# Fitting a nanobody to the strands of AmiB

A protein surface built from β-strands poses a mixed chemical problem. Exposed backbone groups need hydrogen bonds with the right geometry, while the side chains beside them can range from greasy to charged. One such site lies on AmiB, an N-acetylmuramoyl-L-alanine amidase from Enterobacterales, where arginines and lysines sit among valine, isoleucine and phenylalanine.

The target, possibly a single domain of the enzyme: MINRVKSWLMAATVLFCAQTGAATLSDIQVSNGDNQARITFSFMGDPEYAFSQDDKRSVALDIKQTGVIKGLPLQFSGNNLVHSIRSGTPKDNQSLRLVVDLTQNGKTRAVKQQNGANYMVIFTINADARRRLHHHR

The starting binder, a 116-residue nanobody: EVQLVESGGGLVQAGGSLRLSCAASGSTFSDSVLGWYRQAPGKQRVVVASILDDGATLYSNSVKGRFTISRDNAKNTVYLQMNSLKPEDTAVYYCWLQEDINNEYWGQGTQVTVSS

Every structure and outcome here was computed, with each swap judged from a predicted interface and nothing measured. Numbering runs sequentially along each chain and follows no antibody scheme.

At the start, the binder's CDR1 met target R109, CDR2 lay against target V111 and I122, and CDR3 formed backbone hydrogen bonds along target T108 to A110. A script chose the swaps, and each round was compared with the baseline, the best design up to that point.

## Round 1: D53V

Making D53V in the binder raised predicted binding. In CDR2, D53 had formed a salt bridge with target R109, and valine rested against that same arginine. An arginine has a hydrocarbon stem as well as a charged tip, so nonpolar contact may have been worth more here than an ion pair competing with water. D53V entered the baseline.

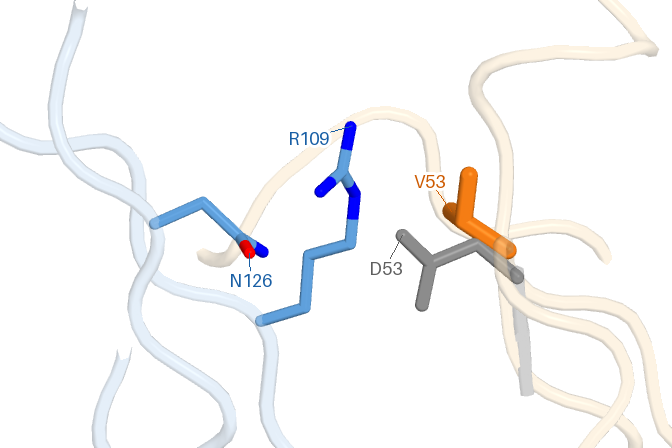
D53V near target R109 and N126, with the old side chain in gray, the new one in orange and target residues in blue. Each close-up shows one of several predicted models, with close polar atoms joined by dashes; the description keeps to bonds found in a majority of the models.

## Round 2: L58E

Set against the baseline, the L58E variant was a far weaker predicted binder. L58, in CDR2, had lain against target V111 and I122. With glutamate, the binder could not be placed reliably, leaving no new contacts to read. The likely cost was forcing a charge against a greasy patch, and leucine stayed.

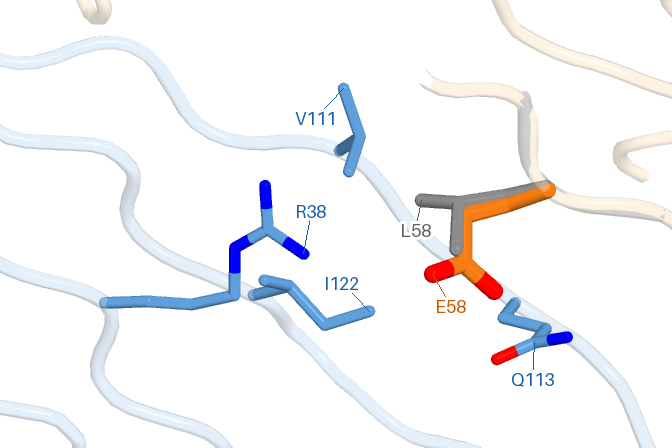
L58E laid onto the earlier design's pose, with target R38, V111, Q113 and I122.

## Round 3: S50G

Next came S50G, which gave a looser binder in the model and was dropped. The binder's S50 had touched target V111, whereas glycine made no lasting contact. Binder L52 also lost V111, and binder N102 lost its hydrogen bond to the backbone of target Q53. Removing even this small side chain may have left a gap or made CDR2 more flexible.

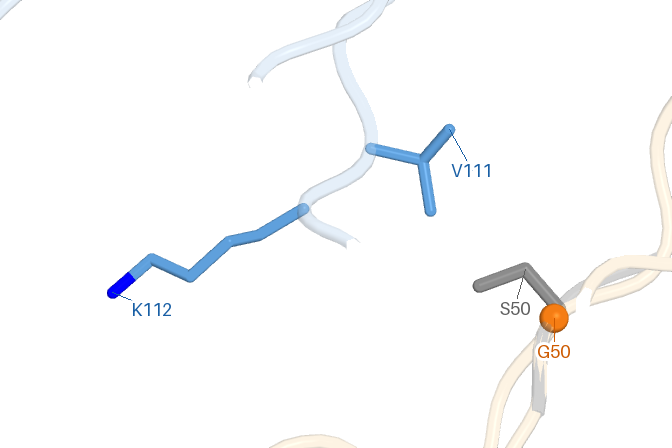
S50G beside target V111 and K112.

## Round 4: L52F, Y59D and N102H

Together, L52F, Y59D and N102H made for a far worse predicted binder. In CDR2, F52 kept leucine's contact with target V111 and added R38 and T124, while D59 preserved the backbone hydrogen bond to target Q113. In CDR3, H102 only grazed target F51, S52 and Q53, without asparagine's hydrogen bond.

Elsewhere, binder L58 left target V111, and binder N61 lost its backbone pairing with target Q114. The larger ring at 52 may have displaced its neighbours, but no single swap could be blamed. None was kept.

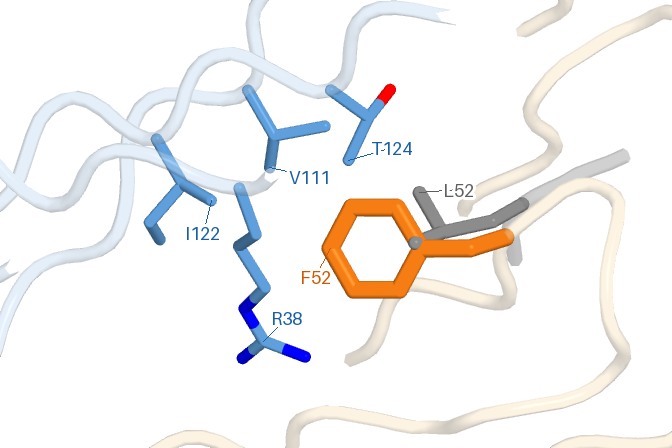
L52F among target R38, V111, I122 and T124.

## Round 5: S32A, V33T and Q98N

Benchmarked against the baseline, the S32A, V33T and Q98N variant ranked far lower for predicted binding. Binder S32 had made no stable contact, but V33 and Q98 had both leaned on target R109, with Q98 also hydrogen bonding to the backbone of target A110.

No trustworthy pose emerged for the variant. A more polar residue at 33 or a shorter reach at 98 could have unsettled this region, though the effects could not be separated. The baseline stood.

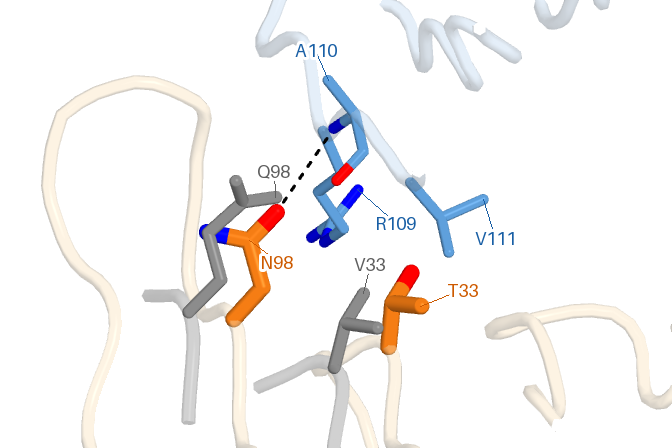
Q98N and V33T near target R109, A110 and V111.

## Round 6: D31F, L58F and Y59N

The combination of D31F, L58F and Y59N was a large computed regression and was discarded. In the baseline, the binder's D31 in CDR1 formed salt bridges with target K107 and R109. Phenylalanine kept only the backbone hydrogen bond to R109.

Binder F58 touched target Q113 and I122 but gave up V111, N59 held the backbone bond to Q113, and binder I101 lost target F123. The missing charge and the extra bulk at 58 were both plausible causes.

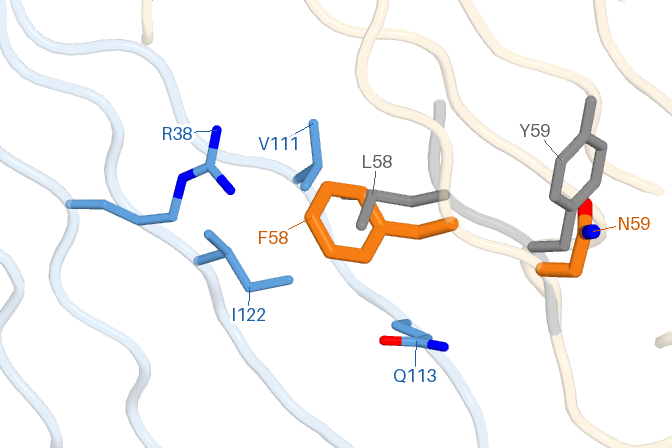
L58F and Y59N with target R38, V111, Q113 and I122.

## Round 7: D31N, L52W and D100E

With D31N, L52W and D100E, predicted binding fell sharply, and the nanobody adopted a different pose. N31 had none of aspartate's contacts with target K107 and R109. W52 lay against target P73, L74 and Q75 instead of V111, and E100 merely brushed target L72, where D100 had rested on K107.

Because the whole binder had moved, these contacts said little about the individual swaps. All were set aside.

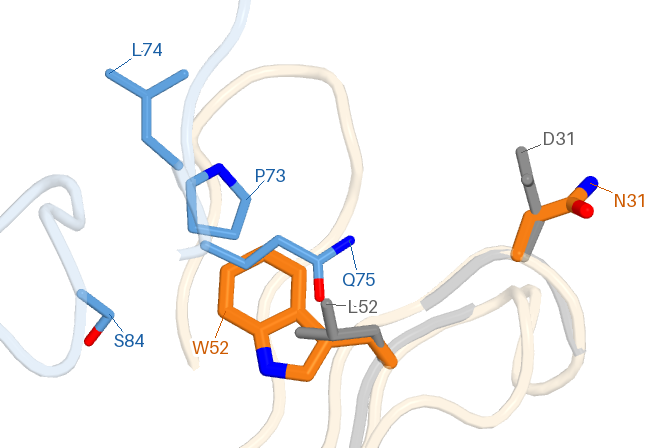
L52W and D31N, with the old binder laid onto the new pose, near target P73, L74, Q75 and S84.

## Round 8: L52T

Compared with the baseline, L52T gave a much weaker predicted binder, so leucine remained. Threonine failed to hold leucine's contact with target V111, and binder L58 lost V111 too. The shorter, more polar side chain probably could not cover that valine. Since the designs with larger rings here had also fared badly, albeit alongside other swaps, position 52 appeared to need a close fit.

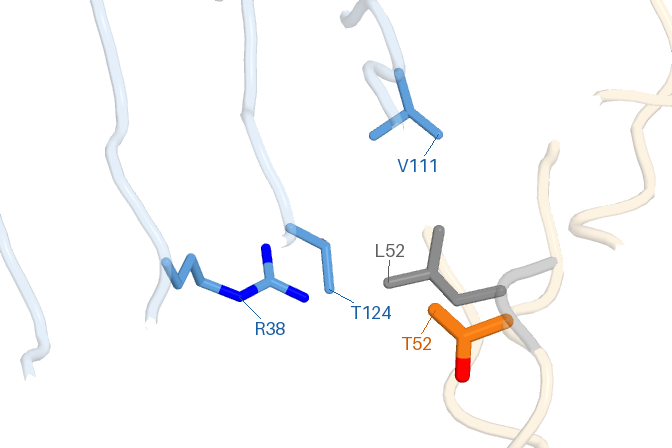
L52T near target R38, V111 and T124.

## Round 9: Y59Q

Y59Q produced a binder modelled as about equally tight, and the baseline was unchanged. Both tyrosine and glutamine hydrogen bonded to target Q113 through the binder's backbone. That bond does not require a particular side chain, which probably explained why the ring was dispensable.

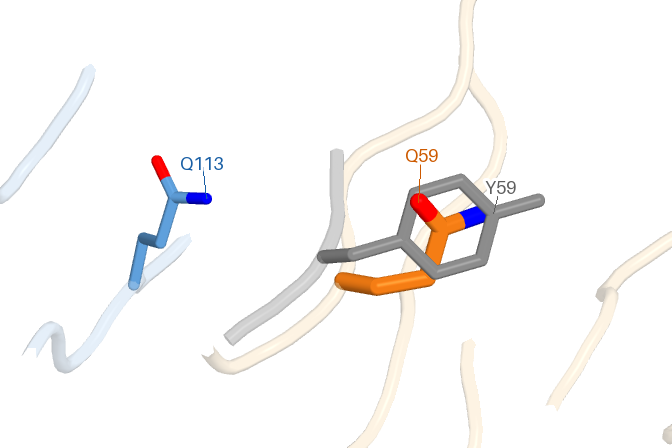
Y59Q beside target Q113.

## Round 10: L52F, Y59S and W96F

Against AmiB, L52F, Y59S and W96F made for a much poorer predicted binder and were not carried forward. Binder F52 touched target V111 and now T124, and S59 kept the backbone bond to target Q113. In CDR3, F96 lost tryptophan's contact with V111, and binder L58 again came away from it. Poorer coverage of this valine was a reasonable explanation, though the swaps' shares were unresolved.

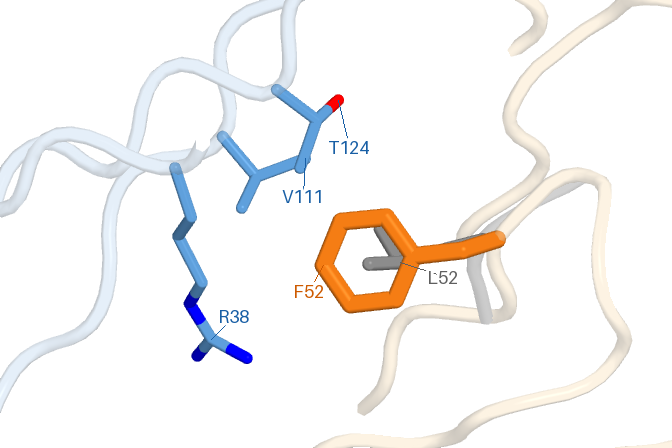
L52F with target R38, V111 and T124.

## Round 11: V53F

Measured against the baseline in the model, V53F ranked lower for binding, and valine stayed. The binder's new ring kept the contact with target R109 and extended to T124 and N126. The contacts alone did not explain the decline, although a bulky ring may have sat awkwardly beside those polar residues.

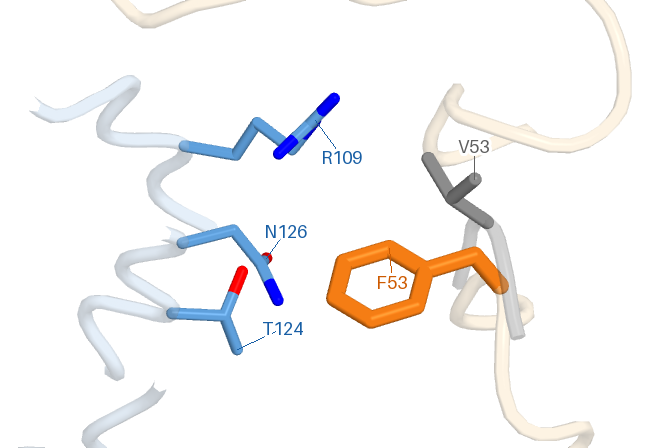
V53F against target R109, T124 and N126.

## Round 12: Y59N

Y59N brought essentially no change in predicted binding and was not adopted. Like glutamine, asparagine maintained the binder's backbone hydrogen bond to target Q113. This also suggested that Y59N by itself had not caused the drop in round 6.

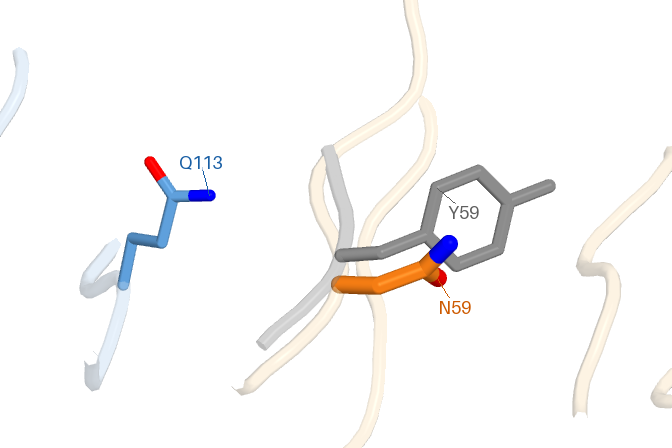
Y59N beside target Q113.

## Round 13: Q98V

Putting Q98V into CDR3 lowered predicted binding, so glutamine was retained. Valine still touched target R109, but its side chain could not hydrogen bond to the backbone of A110. Binder I101 lost target A110 and F123, while binder L52 gained T124. The glutamine probably helped hold CDR3 against the strand, a job that might also have been beyond the shorter asparagine in round 5.

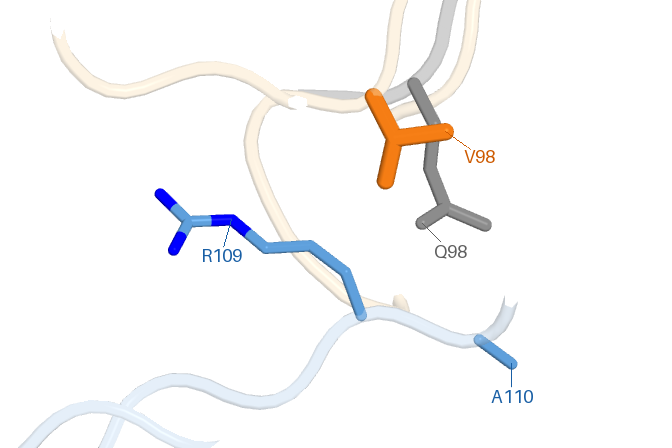
Q98V near target R109 and A110.

## Round 14: N102F

The N102F variant was a stronger predicted binder than the baseline. At this CDR3 position, asparagine's hydrogen bond to the backbone of target Q53 gave way to a ring lying across target F51, S52 and Q53. Binder I101 gained target R109 and lost F123, and binder Y59 lost its bond to target Q113.

Burying nonpolar surface beside F51 apparently outweighed those losses, where the smaller, more polar histidine of round 4 had made only glancing contact. N102F joined the baseline.

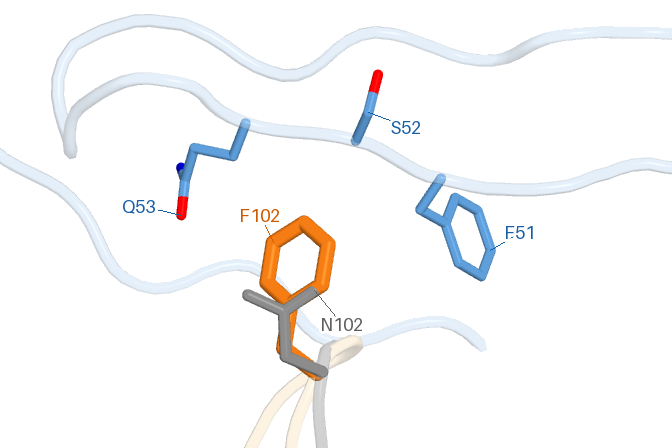
N102F against target F51, S52 and Q53.

## Round 15: L58I, Y59S and I101V

Applied together, L58I, Y59S and I101V gave a tighter binder in the model, and all were kept. Binder L58 had by now been touching target V111 and Q113, and isoleucine retained only Q113. S59 restored the backbone hydrogen bond to Q113, which Y59 had been only skimming.

Binder V101 preserved isoleucine's contacts with target F51, T108, R109 and A110, including the backbone pairing with T108. The recovered bond may have helped, but no swap was isolated.

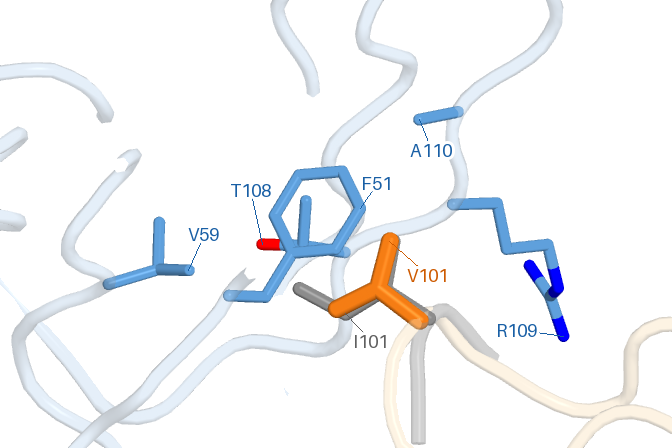
I101V among target F51, V59, T108, R109 and A110.

## The resulting design

The best design carried D53V, L58I, Y59S, I101V and N102F. Its predicted binding was far better than the starting nanobody's, and its interface was modelled with confidence.

Its sequence: EVQLVESGGGLVQAGGSLRLSCAASGSTFSDSVLGWYRQAPGKQRVVVASILVDGATISSNSVKGRFTISRDNAKNTVYLQMNSLKPEDTAVYYCWLQEDVFNEYWGQGTQVTVSS

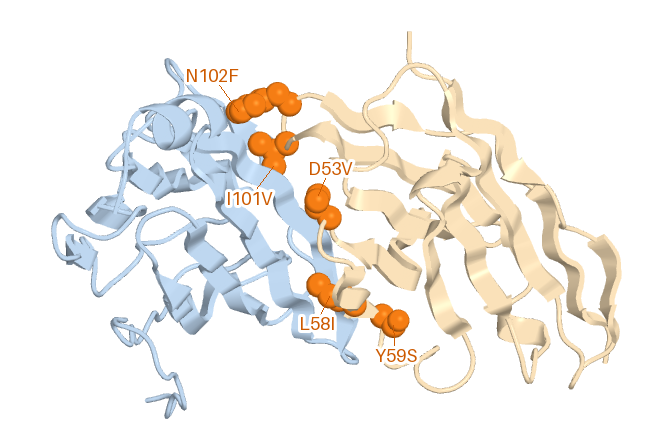
The whole final complex, with the target in pale blue, the binder in pale orange and side chains that differ from the start as orange spheres.

## What this target wants

The predictions favor a binder that follows the target strand from K107 to N115. Hydrogen bonds involving backbone run along it, from binder 101 to T108, 31 and 99 to R109, 59 to Q113, and 61 to Q114. Position 59 tolerates several side chains, while 98 favors glutamine, which can reach the backbone of target A110.

Around target R109, the favored arrangement has compact valines at binder 33 and 53, plus D31 pairing with R109 and K107. The evidence for 31 and 33 comes only from combined swaps. Target V111 is best covered by binder S50, L52 and W96, with a leucine-sized aliphatic residue nearby at 58. Target F51 suits a small branched residue at binder 101 and phenylalanine at 102.

The predictions argue against glutamate at binder 58, glycine at 50, threonine at 52, valine at 98 and phenylalanine at 53. Aromatic rings at 52 and 58 also look risky, though they were never tried alone.